# Mutations in a minibinder designed against ribonuclease VapC

The target was ribonuclease VapC from an unclassified Chloroflexota bacterium.

Target sequence: MATRPKIVFWKPGMVVRGKQVYLDANFLVALAQPDHIWHSSAGALLESLLERNTALVLSSLALNEAIYQLTRLEQKNRKKLAEAGEAEETFPTEPSWAASLNRALESLGQPVFFEPPDLAFHQQVIRGVGELNLDPTDAFHYAAARRLAVPILSNDVGFQKIPDQNLVVVTFF

Starting binder sequence: QTIEEKLQEIKKKDGPQKLAFNLYFLKRAQEEGEDEEDDEAIKDAKEFLQQYLSEEELEELLESITEEELDAMAEEASSQ

All structures and mutational effects described here were predicted computationally, and none was measured.

## p.Phe21Asp and p.Glu40Tyr

This mutant was computed to be strongly unfavorable relative to the starting binder and could not be placed reliably on the target. Binder Phe21, in helix 2, had rested against a largely hydrophobic target surface including Ile7, Phe9, Val157 and Phe173, whereas binder Glu40, in helix 3, had no persistent contact. A short, charged aspartate probably suited that surface poorly, although the mutations were not tested separately.

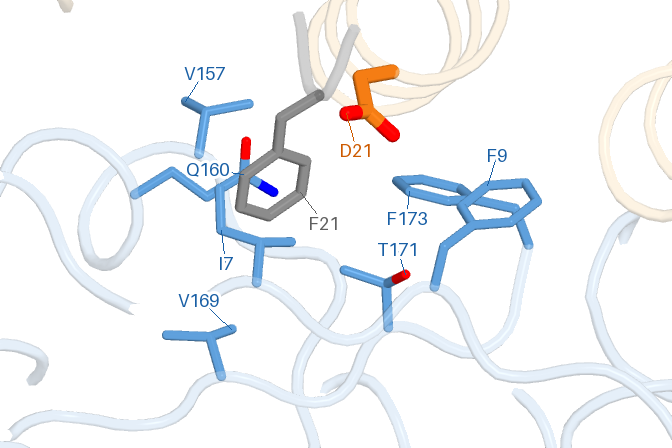
Binder p.Phe21Asp, with the old side chain in gray, the new one in orange and target residues, including Ile7, Phe9, Val157 and Phe173, in blue. Dashes in these pictures mark polar contacts in a single prediction; the text counts only contacts that most of the models share.

## p.Glu40Asp and p.Asp71Ala

The pair was computed to be unfavorable and left the binder's placement uncertain. Binder Asp71, in helix 5, had formed a salt bridge with target Lys11, which alanine cannot make. That loss may have contributed, as may the shorter side chain at binder position 40.

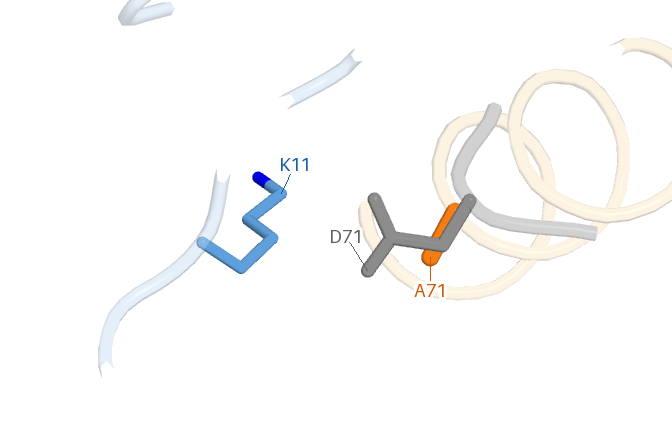
Binder p.Asp71Ala near target Lys11, with the mutant superimposed on the earlier design's pose.

## p.Tyr24Lys and p.Arg28Lys

Together, these helix 2 mutations were computed to be highly unfavorable, and no dependable complex emerged. Binder Tyr24 had lain against target Phe9 and Phe173, and binder Arg28 against the latter. Replacing an aromatic ring with a charged lysine beside these phenylalanines was a plausible, though not isolated, cause.

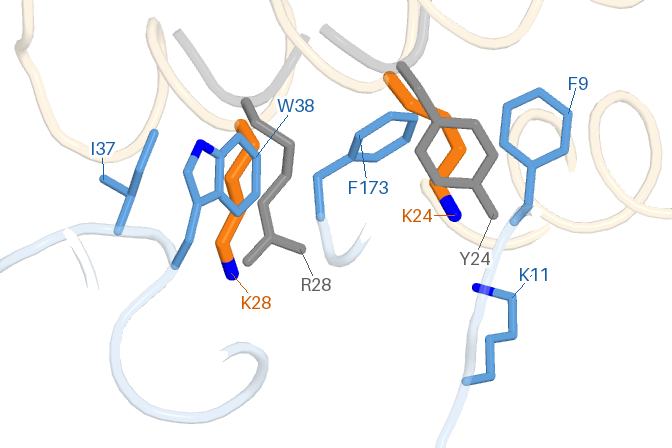
Binder p.Tyr24Lys and p.Arg28Lys near target Phe9, Lys11, Trp38 and Phe173.

## p.Gln17Arg and p.Ala41Pro

The combination was computed to be very unfavorable, with no well-defined binding orientation. Binder Gln17, in helix 2, had hydrogen-bonded to the backbone of target Pro5 and Ile7, while binder Ala41 only grazed target Val157. Arginine may have been repelled by target Arg4 and Lys6, or proline may have distorted binder helix 3. The starting design remained the parent sequence.

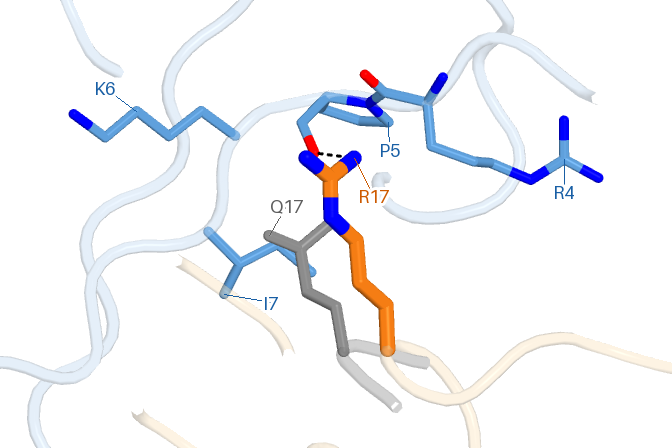
Binder p.Gln17Arg beside target Arg4, Pro5, Lys6 and Ile7.

## p.Glu34Ala

This single mutation was computed to be strongly favorable, and the mutant became the parent sequence. Binder Glu34, in the loop after helix 2, had made no lasting target contact, but alanine packed against target Ile37. The binder shifted, with its Glu32 and Asp39 engaging target Trp38 and its Gln17 reaching target Arg4, while binder Lys18 and Phe25 drew away from target Gln160 and Val157, respectively. A nonpolar side chain probably let the loop settle against Ile37 more readily than a carboxylate did.

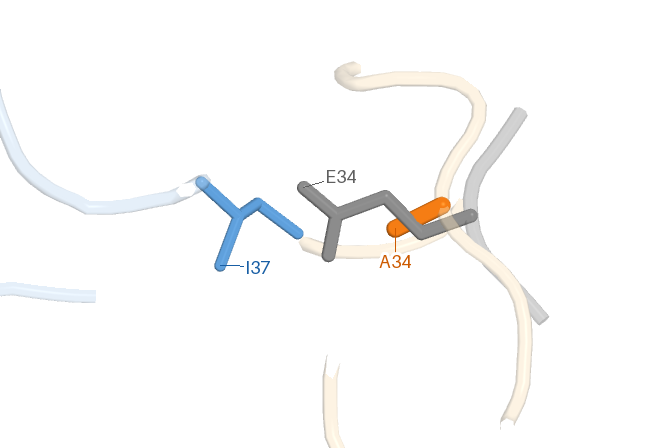
Binder p.Glu34Ala beside target Ile37, with the earlier binder superimposed on the new pose.

## p.Phe25Pro and p.Ala34Val

The double mutant was computed to be about neutral and was not retained. Binder Pro25, in helix 2, met target Trp38 and Phe173 as phenylalanine had, and binder Val34 kept the contact with target Ile37. Preserved nonpolar packing may explain the tolerance, despite proline's tendency to disrupt helices.

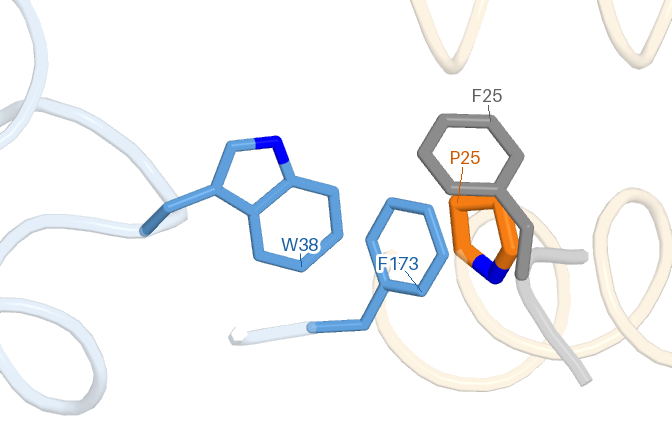
Binder p.Phe25Pro next to target Trp38 and Phe173.

## p.Asp71Glu

Lengthening this acidic side chain was computed to be favorable, and the mutation was carried forward. Binder Glu71 kept the salt bridge with target Lys11 and also packed against target Phe9. The extra methylene group apparently supplied nonpolar contact without sacrificing the charge pair.

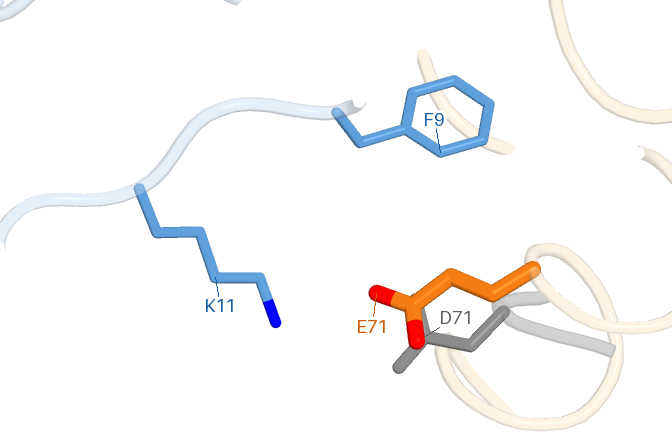
Binder p.Asp71Glu near target Phe9 and Lys11, with the earlier binder superimposed on the new pose.

## p.Lys18Asp and p.Glu71Leu

Against the updated parent sequence, this mutant was computed to be unfavorable. Binder Leu71 still touched target Phe9 but could not pair with target Lys11. In helix 2, binder Lys18 had only skimmed target Val157 and Gln160, whereas Asp18 formed a salt bridge with target Arg4. Binder Phe21 also lost contact with target Asn155 and Asp156. The new charge pair seemingly did not offset the losses, but neither mutation could be singled out.

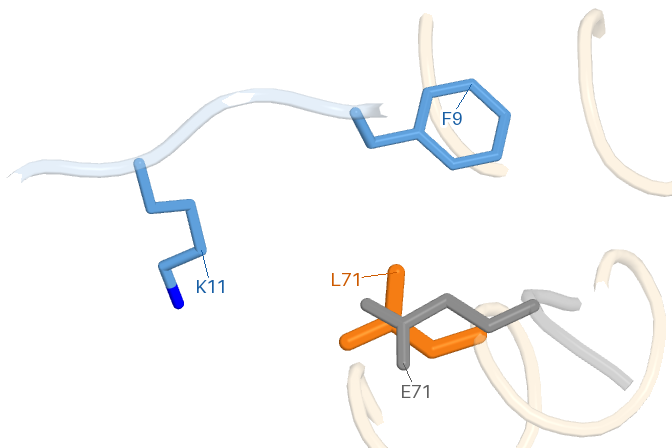
Binder p.Glu71Leu near target Phe9 and Lys11.

## p.Ala41Asp

The effect of this mutation was computed to be neutral, so the parent sequence was kept. Neither alanine nor aspartate at this helix 3 position consistently touched the target, which probably explained why the added charge mattered little.

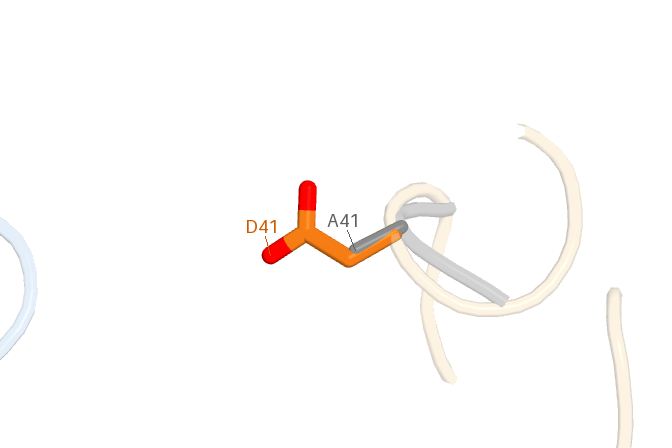
Binder p.Ala41Asp, with no target residue near enough to be drawn.

## p.Gln17Trp and p.Tyr24Met

These mutations were jointly computed to be favorable, and both entered the parent sequence. Binder Gln17 had packed against target Arg4 and Ile7. The broader tryptophan also covered target Pro5, Val157, Phe159 and Gln160 and hydrogen-bonded to the Pro5 backbone.

Binder Met24 preserved tyrosine's contacts with target Phe9 and Phe173, and binder Arg28 gained hydrogen bonds to the backbone of target Phe9 and Trp10, perhaps because the flexible methionine left it room. The gain came even though binder Glu71 lost its salt bridge with target Lys11, and it could not be assigned to either mutation alone.

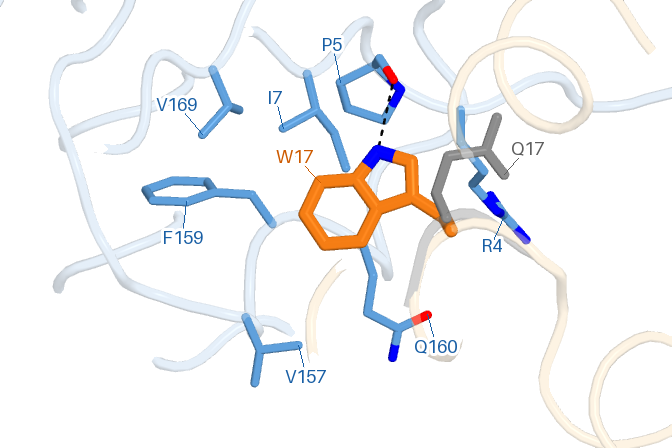
Binder p.Gln17Trp among target Arg4, Pro5, Ile7, Val157, Phe159 and Gln160.

## p.Gln80Leu

Leucine at the binder's C-terminus was computed to make little difference and was not adopted. Binder Gln80 had hydrogen-bonded to the backbone of target Met1 and packed against target Thr3, while leucine merely brushed both. These contacts between chain ends, which are often mobile, probably contributed little.

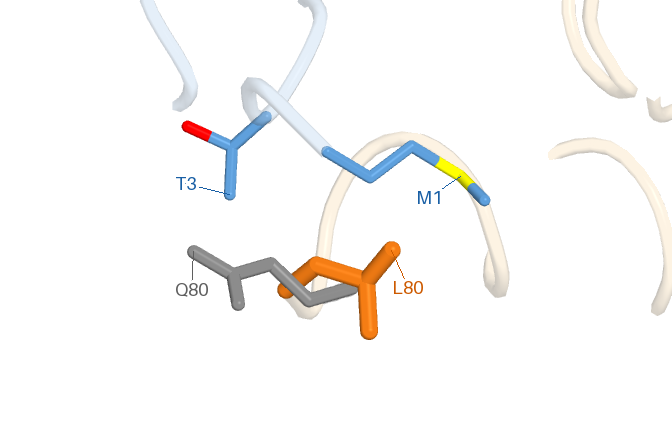
Binder p.Gln80Leu beside target Met1 and Thr3.

## p.Trp17Met

This mutant was computed to be on a par with the parent sequence, which was retained. Of tryptophan's target partners, binder Met17 kept only Ile7. Binder Lys18 gained contact with target Gln160, while binder Ala74 and Ala77 released target Ile7 and Arg4, respectively. The extensive tryptophan contacts thus appeared dispensable, hinting that Met24 had mattered in the earlier gain.

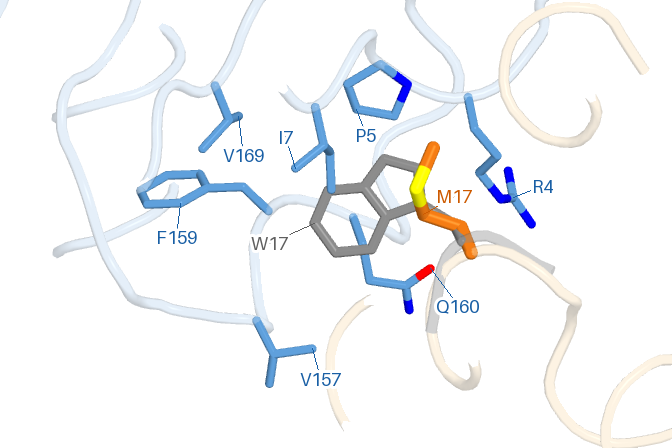
Binder p.Trp17Met among target Arg4, Pro5, Ile7, Val157, Phe159 and Gln160.

## p.Arg28Trp

The substitution was computed to be strongly unfavorable. Binder Arg28, despite lying near the like charge of target Lys11, had hydrogen-bonded to the backbone of target Phe9, Trp10 and Phe173. Tryptophan made none of these bonds and packed against target Ile37, Trp38 and Phe173. The binder moved, and its Trp17 lost target Pro5 and Val157, suggesting that the bulky ring could not fit without displacing helix 2.

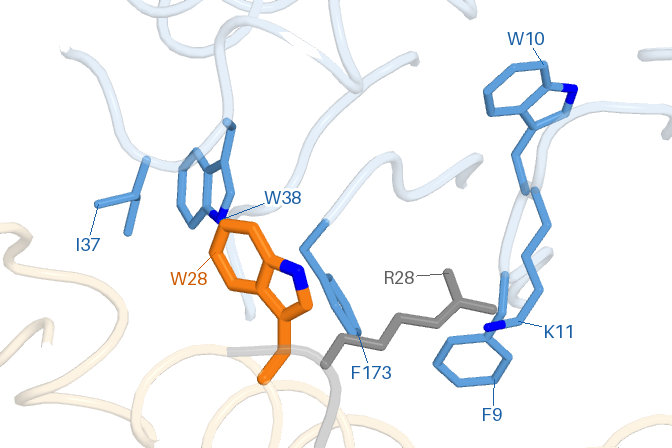
Binder p.Arg28Trp among target Phe9, Trp10, Lys11, Ile37, Trp38 and Phe173.

## p.Met24Ile

Although chemically conservative, this mutation was computed to be unfavorable. Binder Ile24 still packed against target Phe9 and Phe173, and binder Glu71 regained its salt bridge with target Lys11. However, binder Trp17 lost target Pro5 and Phe159, and binder Arg28 lost its bond to the target Phe9 backbone. The β-branched side chain may have fitted less easily than methionine and disturbed its neighbors.

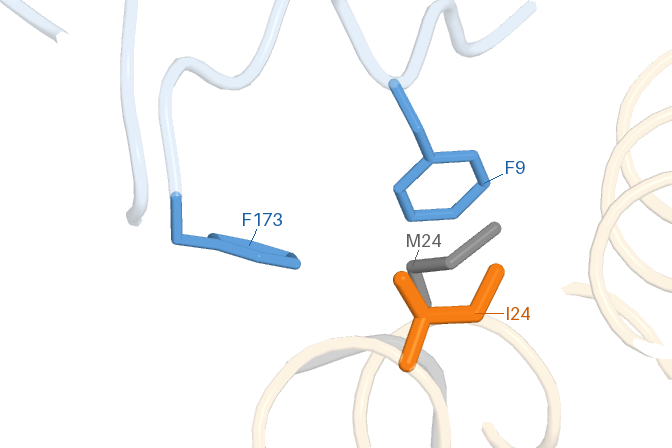
Binder p.Met24Ile against target Phe9 and Phe173.

## p.Trp17Gly and p.Arg28Lys

The net effect was computed to be roughly neutral, and neither mutation was kept. Binder Gly17 made only marginal contact with target Ile7 and Gln160, the latter now also reached by binder Phe21. Binder Lys28 lacked arginine's backbone hydrogen bonds but packed against target Trp38 and Phe173. The contacts did not explain why so much could be lost harmlessly. The result did suggest that bulk had been the problem with Trp28, and that Lys24 had been the main liability in the earlier double-lysine mutant.

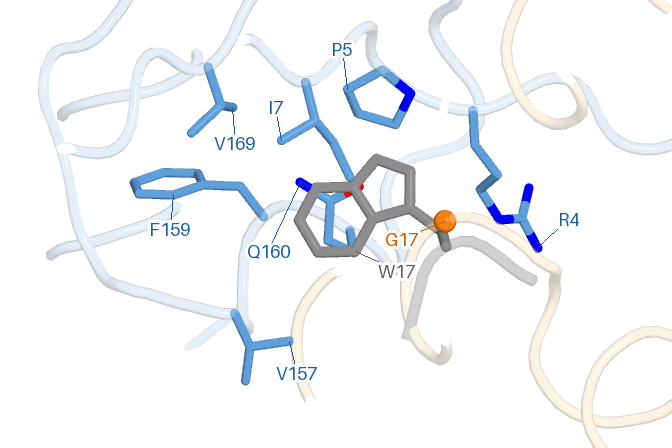
Binder p.Trp17Gly among target Arg4, Pro5, Ile7, Val157, Phe159 and Gln160.

## p.Glu32Ala

This helix 2 mutation was computed to be neutral and was not carried forward. Binder Glu32 had packed against target Ile37 and Trp38, whereas alanine only just reached Trp38. The glutamate's packing therefore seemed to add little.

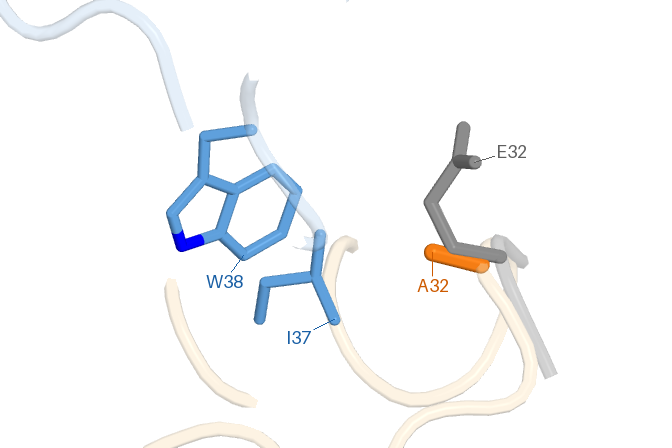
Binder p.Glu32Ala near target Ile37 and Trp38.

## p.Gln80Asn

Shortening the terminal side chain was computed to have no appreciable effect, leaving the parent sequence unchanged. Binder Asn80 lost the hydrogen bond to target Met1 and only lightly touched target Thr3 and Gln165. A salt bridge between binder Glu40 and target Lys76 also disappeared. As with leucine, the terminus appeared tolerant.

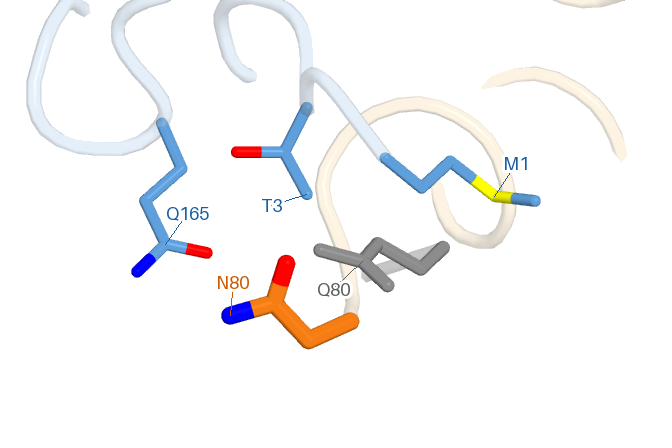
Binder p.Gln80Asn near target Met1, Thr3 and Gln165.

## p.Ala20Ile and p.Glu40Lys

This mutant was computed to be markedly unfavorable. In helix 2, binder Ile20 packed against target Phe9, which alanine had scarcely reached. Binder Lys40 lost glutamate's salt bridge with target Lys76, and binder Trp17 separated from target Pro5 and Val157. Because that bridge had disappeared without penalty in p.Gln80Asn, crowding by isoleucine or repulsion between the lysines seemed more likely causes, but they could not be distinguished.

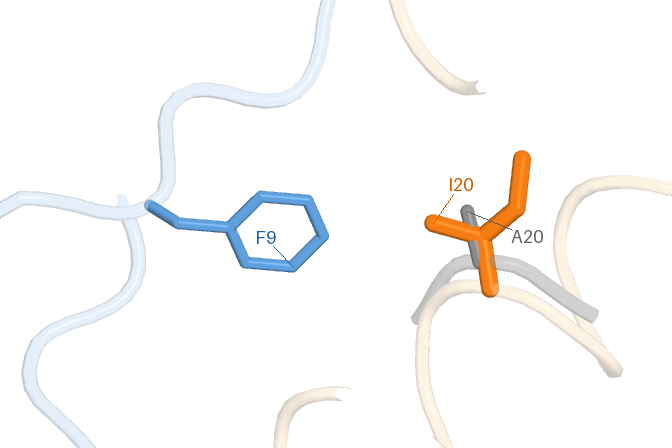
Binder p.Ala20Ile next to target Phe9.

## Final design and features favored by the predictions

The best design carried p.Gln17Trp, p.Tyr24Met, p.Glu34Ala and p.Asp71Glu. It was computed to be far more favorable than the starting binder, and its interface was predicted with confidence.

Final binder sequence: QTIEEKLQEIKKKDGPWKLAFNLMFLKRAQEEGADEEDDEAIKDAKEFLQQYLSEEELEELLESITEEELEAMAEEASSQ

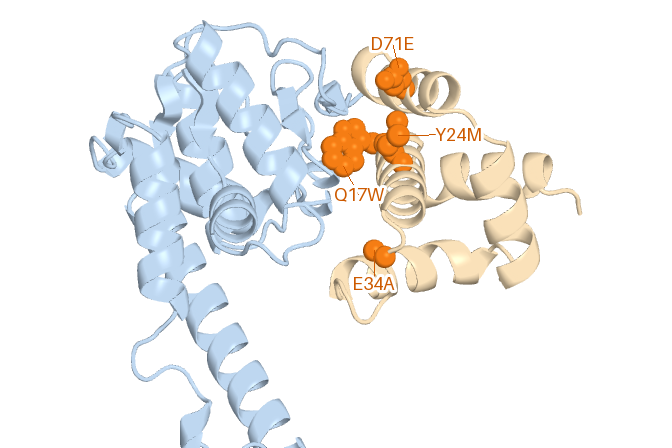
The final complex, with the target in pale blue, the binder in pale orange and side chains that differ from the start as orange spheres.

The predictions favored a nonpolar face on binder helix 2 covering target Ile7, Phe9, Val157 and Phe173, with phenylalanine at binder position 21 and methionine rather than isoleucine at 24. Binder position 28 suited a slender arginine or lysine. The largest gain came from alanine at binder position 34, against target Ile37, where valine also appeared acceptable. Glutamate was preferred to aspartate at binder position 71, near target Phe9 and Lys11, although its salt bridge did not persist. Binder position 17 accepted tryptophan, methionine or, alongside Lys28, glycine, and positions 32, 41 and 80 tolerated the single mutations tested.

The predictions argued most directly against glutamate at binder position 34, a bulky ring at 28 and β-branching at 24. Less certainly, since the evidence came from double mutants, they disfavored charge at binder positions 21 and 24, arginine at 17, proline at 41, a larger residue at 20, loss of the acid at 71 and replacement of Glu40, which faced target Lys76.